# A minibinder along the strand edge of a phosphoesterase

The target, a phosphoesterase from the Patescibacteria group: MKIAIVSDTHDNIPNFKKVIDFLNKEKVDLMLHCGDICNQETIDEAVKSFKGEIKFVRGNGDYDLHNIPEKMEIELDNKKIAFIHYPDKARELAESKNSSRVSGQEYDLVFYGHTHRPWEEKVGNPSTGSGQVCRLVNPGELAGQRYKPCFALYDTKTDKLELKILEKI

The starting design, a 79-residue minibinder: GIITVTVDADTDDPYDLAAAALVKAGLAEPDDDPFMWVHGDPSDPDEPAEVSVDDDDVEYLVDIYPGDPADVEIRRLNQ

Computed backbone of the complex, before any changes:
Amino acid sequence: MKIAIVSDTHDNIPNFKKVIDFLNKEKVDLMLHCGDICNQETIDEAVKSFKGEIKFVRGNGDYDLHNIPEKMEIELDNKKIAFIHYPDKARELAESKNSSRVSGQEYDLVFYGHTHRPWEEKVGNPSTGSGQVCRLVNPGELAGQRYKPCFALYDTKTDKLELKILEKI
Amino acid sequence: GIITVTVDADTDDPYDLAAAALVKAGLAEPDDDPFMWVHGDPSDPDEPAEVSVDDDDVEYLVDIYPGDPADVEIRRLNQ
């Protein structure tokens, strides 16, 4: 299953629409938005235009969007994924242990936003019997306020994560 | 081929270090704004921060070893 991860749109509807059009052409099934949307018009446009499912979490700029949770989890193809806006909370999730899972980690991936910086870390103890870690990932920003706009694509079947640069799609 | 440079910087920010390394190596201008994606744990002194760089379709992998000065390895990935 292909999942898009986006964040920090900050009302940049033109950039968000570019991503949505690309994702529709690529037949991406699910989009995860890590927060700072930042208005209802942007949500409504995304829901109207995207053919797959969109899930949002609430960022610091979303203070008046009351029906959006601060954290979400999904489980697909034996991958347990969490997303949340804030880096410190995202790291806490990535460090969470679960001895009932083969990996020993609660989550396989944790996505976050807030810093607008494309970033990937491996969190966990690779010396465990499985050698598994949690991938802690920021997909960058759609707004283009600080850095070039980008987003992430994740394939749950292949475990492949890549960043897409908006100017190249 | 690997290009190796040292970077004297007042920061440990992998974005700033990678940008400075590319300029010092003669691969970029100071006012360039390449796309960069950071990999790794900067709190681990034994693991380099690794930066994927896309500068107008020229792709680099930049490994930053922490220090004063920082040791930086630049590897072109395409062509």
């Amino acid at each position: 299953m292909k999942i898009a991860i986006v964040s920090d749109t900050h009302d940049n509807i033109p950039n968000f629409k570019k991503v949505i059009d690309f994702l529709n052409k690529e037949k991406v099934d699910l989009m995860l938005h890590c927060g700072d949307i930042c208005n209802q018009e942007t949500i409504d446009e995304a829901v109207k235009s995207f053919k797959g499912e969109i899930k949002f979490v609430r960022g610091n700029g979303d203070y008046d969007l009351h029906n959006i949770p601060e954290k979400m989890e999904i489980e697909l193809d034996n991958k347990k994924i969490a997303f949340i806006h804030y880096p410190d909370k995202a790291r806490e999730l990535a460090e969470s242990k679960n001895s009932s899972r083969v990996s020993g980690q609660e989550y396989d991936l944790v996505f976050y936003g807030h810093t607008h910086r494309p970033w990937e870390e491996k969190v966990g103890n690779p010396s465990t019997g499985s050698g598994q870690v949690c991938r802690l990932v920021n997909p960058g920003e759609l707004a283009g306020q600080r850095y070039k706009p980008c987003f992430a694509l994740y394939d749950t079947k292949t475990d492949k994560l890549e960043l897409k640069i908006l100017e190249k799609i | 081929g690997i290009i190796t440079v040292t970077v004297d910087a007042d920061t440990d920010d992998p974005y700033d270090l990678a940008a400075a390394a590319l300029v010092k190596a003669g691969l970029a201008e100071p006012d360039d704004d390449p796309f960069m994606w950071v990999h790794g744990d900067p709190s681990d002194p034994d693991e380099p921060a690794e930066v994927s760089v896309d500068d107008d379709d020229v792709e680099y992998l930049v490994d930053i070893y922490p220090g004063d000065p920082a040791d930086v390895e630049i590897r072109r990935l395409n062509q």

The site centered on the target strand running from W119 to K122. The binder's second strand lay alongside it, with V38 and G40 making backbone hydrogen bonds to the target. From that binder strand, F35 and W37 reached over a largely nonpolar patch around target P118, L163 and I165, while P14 and Y15 in the binder's first helix rested against target W119. Salt bridges to target R117 and K168 completed the interface.

The structures described here, and every gain, loss or tie in binding, were computational estimates rather than measurements. All mutations were in the binder, and every residue numbered above 100 belongs to the target.

## The first helix and the paired strand

Trial 1 made Y15L, and the binder's predicted affinity fell steeply. The tyrosine had leaned on target R117 and W119 and formed a hydrogen bond to the backbone of P118. With leucine there, the binder could not be placed reliably on the target. The mutation removed both the aromatic ring and its hydroxyl, so this trial alone could not say which mattered.

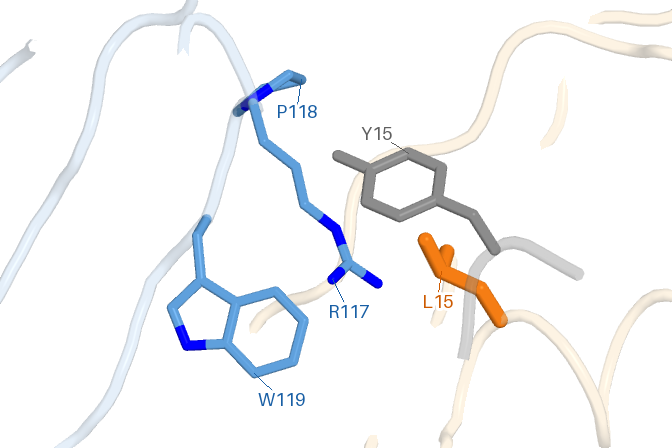
Y15L beside target R117, P118 and W119, with the old side chain in gray, the new one in orange and the target's residues in blue. Only one of the repeated predictions is pictured each time, with dashes for its possible hydrogen bonds; a bond that most other predictions lack is treated as absent in the text.

In trial 2, G40V left the modelled hold on the target tighter than the starting design's. Glycine had offered only backbone pairing with target E120. Valine kept that, extended the pairing to K122 and set its side chain against W119 and E121. Nearby, binder D41 left an unfavorable spot near the like-charged E121 and met K122, while binder P42 reached E121. Valine favors strand geometry, which probably helped lengthen the pairing. This design became the running best.

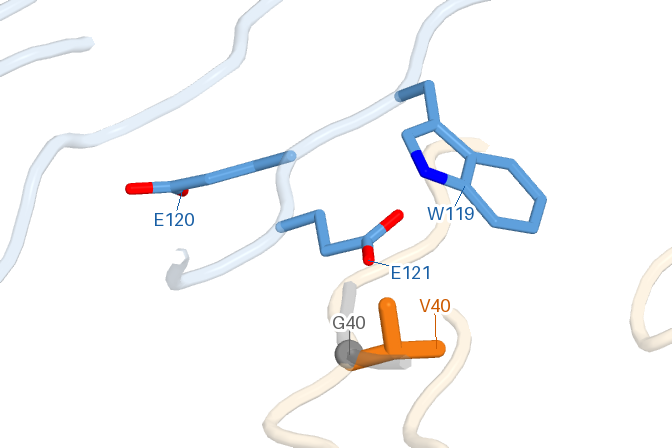
G40V next to target W119, E120 and E121.

In trial 3, F35I, V38L and P42V together lowered predicted binding sharply. F35 had spanned target P118, K148, C150, L163 and I165, but isoleucine reached only K148 and I165. L38 lacked the backbone bond to P118, and binder V40 lost touch with W119. V42 did add contact with target V123 and a backbone bond to K122. The thinner nonpolar packing plausibly outweighed those gains, though no single mutation could be blamed.

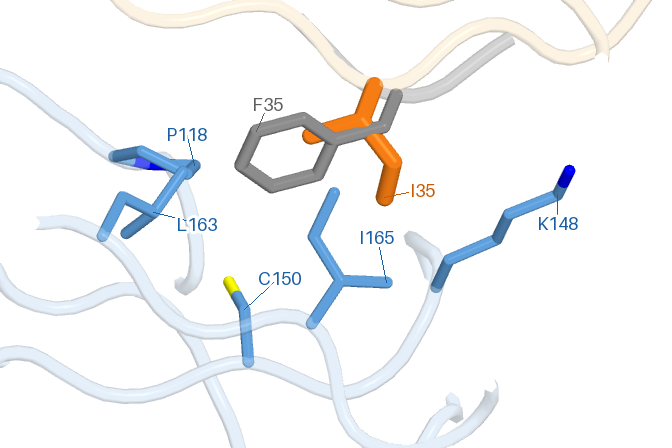
F35I among target P118, K148, C150, L163 and I165.

When the binder took on P14Q, F35L and H39V in trial 4, its engagement was predicted to be badly impaired. In the running best, P14 touched target W119, F35 covered the nonpolar patch and H39 hydrogen-bonded to target E120. The variant had no dependable bound arrangement, so the effects of disturbing each could not be separated.

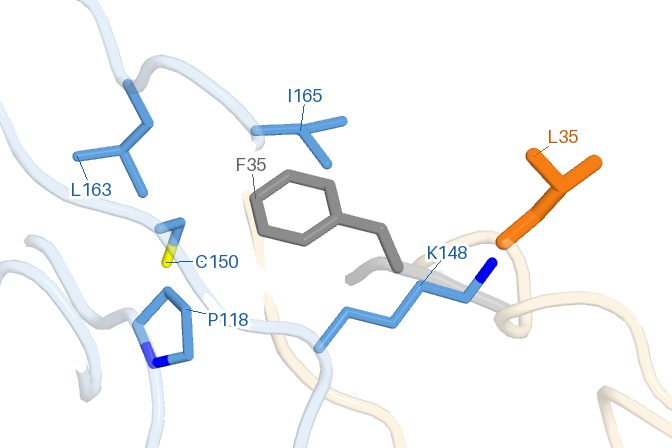
F35L laid onto the earlier design's pose, with target P118, K148, C150, L163 and I165.

Where Y15F was made, in trial 5, computed affinity climbed. Removing the hydroxyl cost the hydrogen bond to the backbone of target P118, but the ring now lay against P118 as well as R117 and W119. Together with Y15L, this suggested that the flat ring was the useful part of tyrosine in these early designs. F15 joined V40 in the running best.

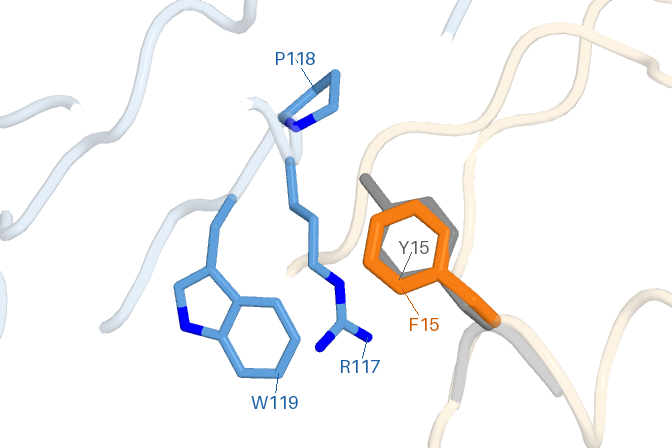
Y15F beside target R117, P118 and W119.

## The paired strand and its flanking loops

In trial 6, F15N, V38A and D41H left the predicted hold tighter than that of the running best. Asparagine gave up the ring's packing and only grazed target R117. Alanine kept the W119 contact and the backbone bond to E120, but not the one to P118. In the loop after the strand, histidine retained aspartate's contact with target K122, reached P126 and hydrogen-bonded to the backbone of G124.

Binder S43 also bonded to G124, and binder E47 and E59 formed salt bridges with target K122 and K168, respectively. The broader interface may have more than repaid the loss of the ring, although the gain could not be assigned to one mutation. All three were carried forward.

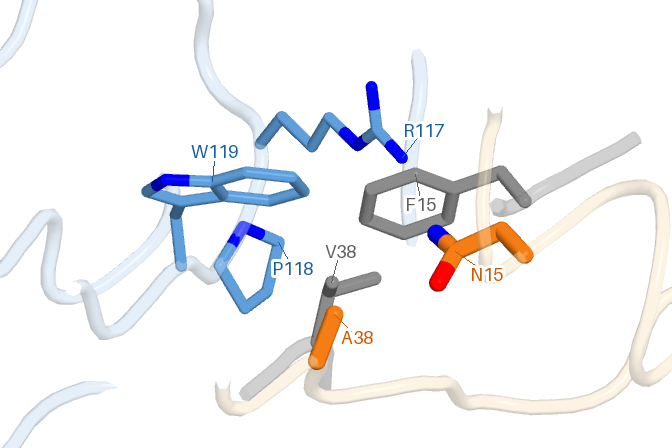
V38A and F15N near target R117, P118 and W119.

In trial 7, F35S, W37R and S43D greatly lowered modelled binding, and no credible complex emerged. F35 and W37 had covered the surface around target P118 and L163, while S43 had bonded to the backbone of G124. A small polar serine and a charged arginine were probably poor substitutes for two rings on such a greasy surface, though S43D may also have contributed.

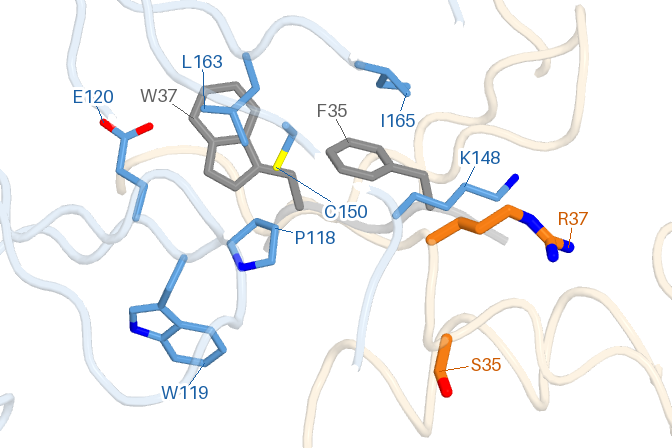
W37R and F35S laid onto the earlier design's pose, with target P118, W119, E120, K148, C150, L163 and I165.

When the binder took on P34L in trial 8, its expected engagement was essentially preserved. This position lay in the loop just before the second strand, and neither proline nor leucine made lasting contact with the target. Even next door to F35, the larger nonpolar side chain found no partner. The running best kept P34.

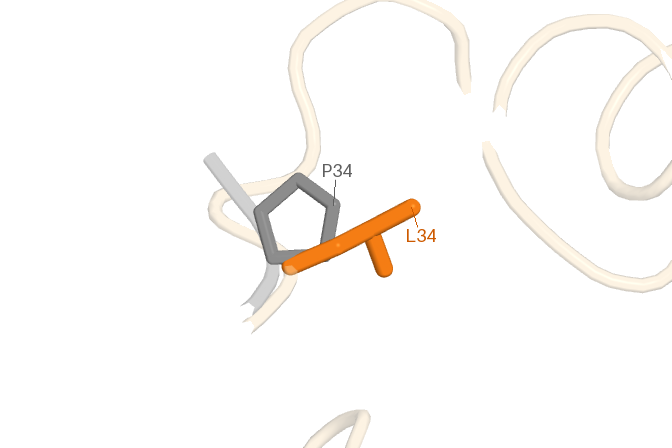
P34L, with no target residue close enough to be drawn.

## Around target W119 and out to the margins

Where N15F restored the ring in trial 9, predicted affinity stayed about level. Asparagine had only brushed target R117, whereas phenylalanine met P118 and Y147, and binder A38 gained a backbone bond to P118. The ring did not recover its earlier packing against R117 and W119, which may explain why it brought no clear benefit in this setting. N15 stayed.

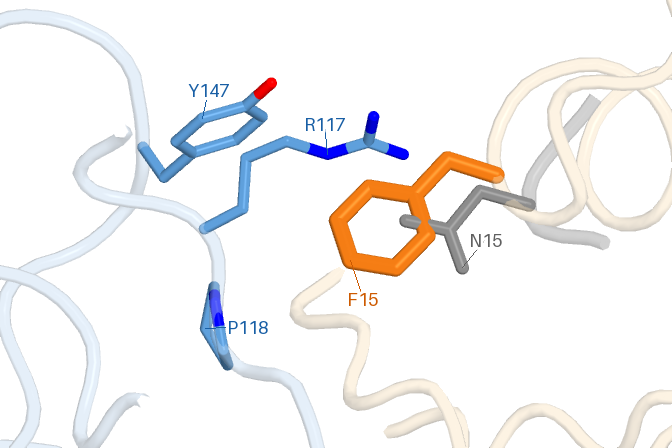
N15F with target R117, P118 and Y147.

In trial 10, A38G, S43D and E59D left the computed hold looser than that of the running best. Glycine preserved the backbone bond to target E120 but had no methyl group to lay against W119. D43 kept serine's hydrogen bond to G124 and also pressed against that residue. On the binder's fourth strand, the shorter D59 lost the salt bridge to target K168. Either lost contact, or glycine's flexibility within a strand, could have accounted for the decline.

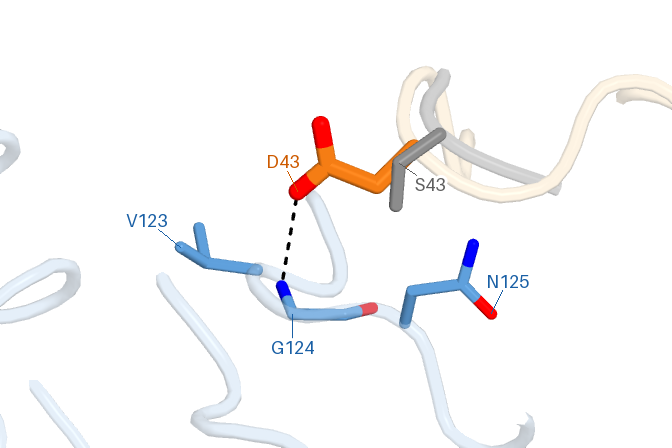
S43D beside target V123, G124 and N125.

In trial 11, V40F lowered predicted binding by a wide margin. Like valine, phenylalanine touched target W119 and E121 and kept the backbone pairing with E120 and K122, so the contacts did not explain the result. One possibility was that the bulky ring fitted only with strain where the compact valine had sat comfortably.

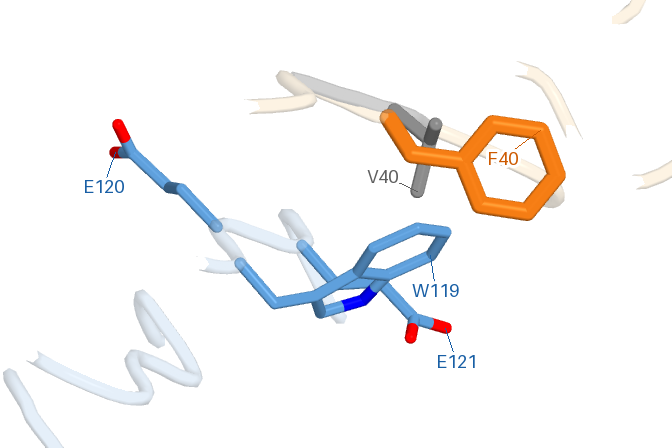
V40F next to target W119, E120 and E121.

With I2T in trial 12, the binder's engagement was expected to remain much the same. Neither isoleucine nor the more polar threonine held any steady contact with the target from this spot near the binder's N terminus. The mutation was not kept.

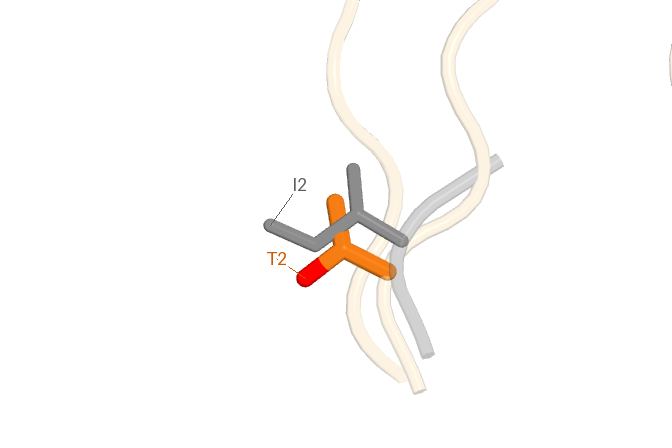
I2T, with no target residue near enough to appear.

## The nonpolar center and its charged rim

Where D13Q, W37V and E47V were made, in trial 13, modelled affinity dropped steeply. Tryptophan had stretched across target P118, W119, E120, L161, E162 and L163, while valine reached only P118 and L163. Binder F35 also lost contact with L163. Removing the charges at 13 and 47 ended their salt bridges to target R117 and K122, and the bridge from binder E59 to K168 disappeared too. Lost packing and lost charge pairing may both have played a part.

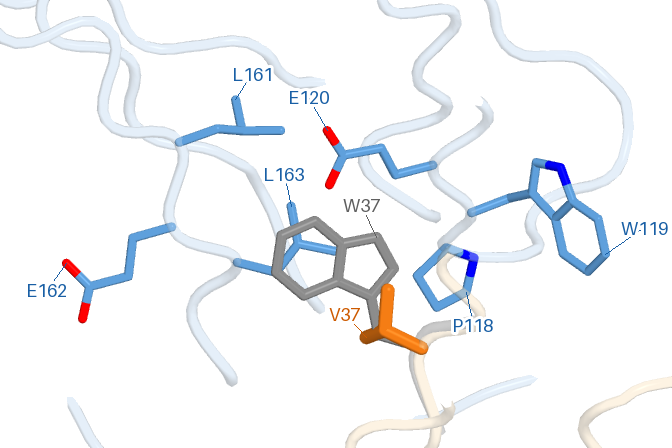
W37V among target P118, W119, E120, L161, E162 and L163.

In trial 14, V40K left the predicted hold far looser than that of the running best. Lysine might seem a natural partner for target E121, but it formed no salt bridge there and lost valine's contact with that residue. The W119 contact and backbone pairing survived, while the salt bridges from binder E47 and E59 did not. Alongside glycine and phenylalanine, this pointed to a preference for a short, branched side chain at position 40.

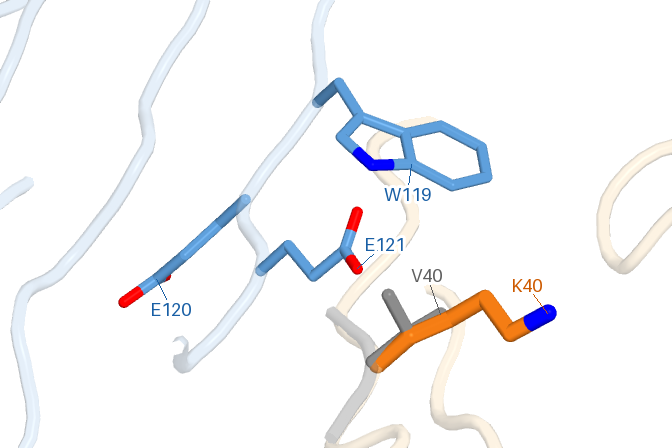
V40K next to target W119, E120 and E121.

In trial 15, D13P, W37F and E59R sharply lowered computed binding and left the binder's placement uncertain. D13 and E59 had paired with target R117 and K168. Proline removed one negative charge, arginine reversed the other, and phenylalanine offered less surface than tryptophan at 37. With all three changed at once, it remained unclear whether the smaller ring alone would have been tolerated.

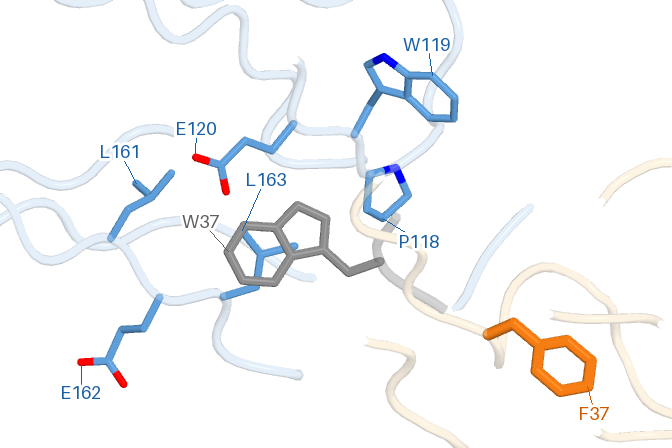
W37F laid onto the earlier design's pose, with target P118, W119, E120, L161, E162 and L163.

When the binder took on D13A, D33E and F35L in trial 16, its engagement was predicted to be severely impaired, and no trustworthy bound structure was found. Alanine could not replace D13's salt bridge to target R117, and leucine lacked the flat face that F35 had spread over the patch around C150. D33 had only skimmed target K148. The loss fitted a need for the ring at 35 without isolating it.

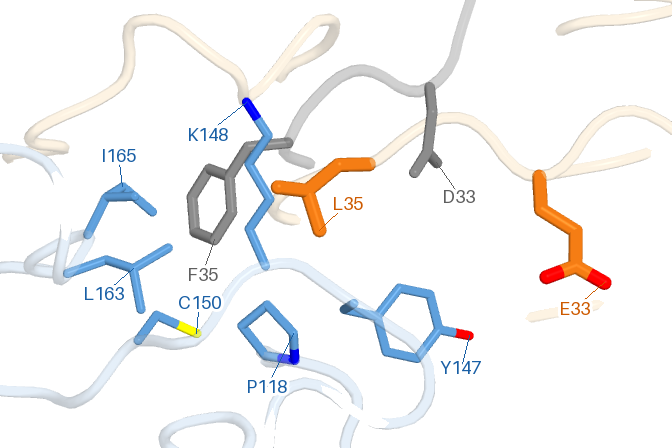
F35L and D33E with target P118, Y147, K148, C150, L163 and I165.

Where P14W was made, in trial 17, predicted affinity fell a long way. Both proline and tryptophan rested against target W119, so the contacts offered no explanation. Proline's small, rigid ring may have suited the start of the binder's first helix, where a large indole could have crowded its neighbors.

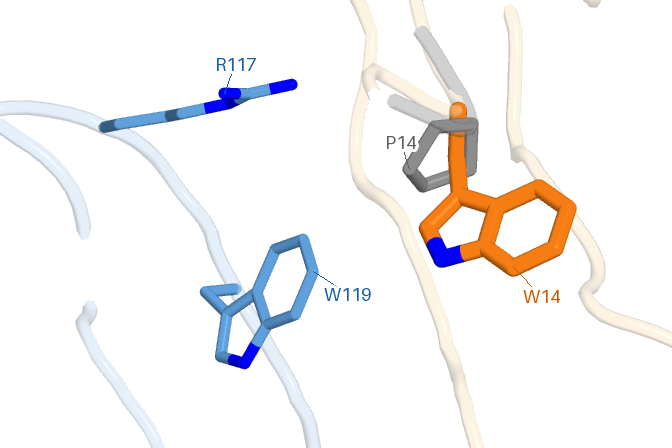
P14W beside target R117 and W119.

## The interface as a whole

The best design overall came from trial 6 and was predicted to bind far better than the start, with a confidently modelled interface. Its net mutations were Y15N, V38A, G40V and D41H.

Its sequence: GIITVTVDADTDDPNDLAAAALVKAGLAEPDDDPFMWAHVHPSDPDEPAEVSVDDDDVEYLVDIYPGDPADVEIRRLNQ

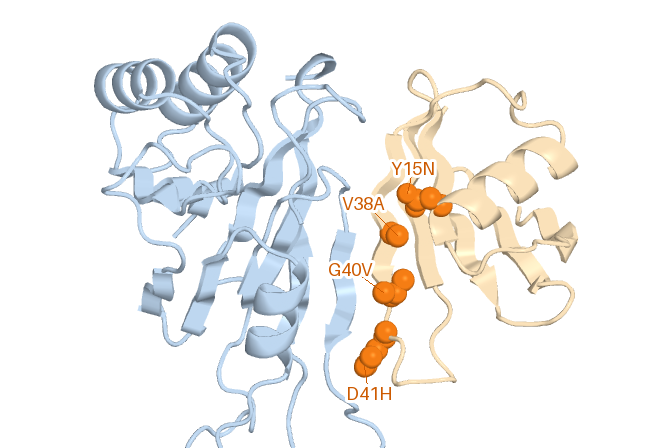
The whole final complex, with the target in pale blue, the binder in pale orange and the side chains that differ from the start as orange spheres.

The predictions favored a binder strand paired with the backbone of target E120 and K122, carrying a compact, branched valine at 40. Glycine did less well there, and phenylalanine and lysine did far worse than valine. Beside target W119, they favored proline over tryptophan at 14 and accommodated a small nonpolar alanine at 38. Position 15 depended on its surroundings: phenylalanine beat tyrosine and leucine fared badly early on, but asparagine matched phenylalanine once A38 and H41 were present.

The favored designs also kept broad aromatic side chains, F35 and W37, over the patch around target P118 and L163. Every variant that replaced either ring fared far worse, although each carried other mutations too. At the rim, the best design used hydrogen-bonding H41 and S43 against the backbone of target G124, and set acidic residues opposite the target's positive charges: D13 for R117, E47 for K122, and D54, D57 and E59 for K168.

For a new binder, the predictions argued for keeping that paired strand, both rings and the acidic rim, and against shrinking the side chains at 35 and 37, adding bulk at 14, or putting a large or positively charged residue at 40.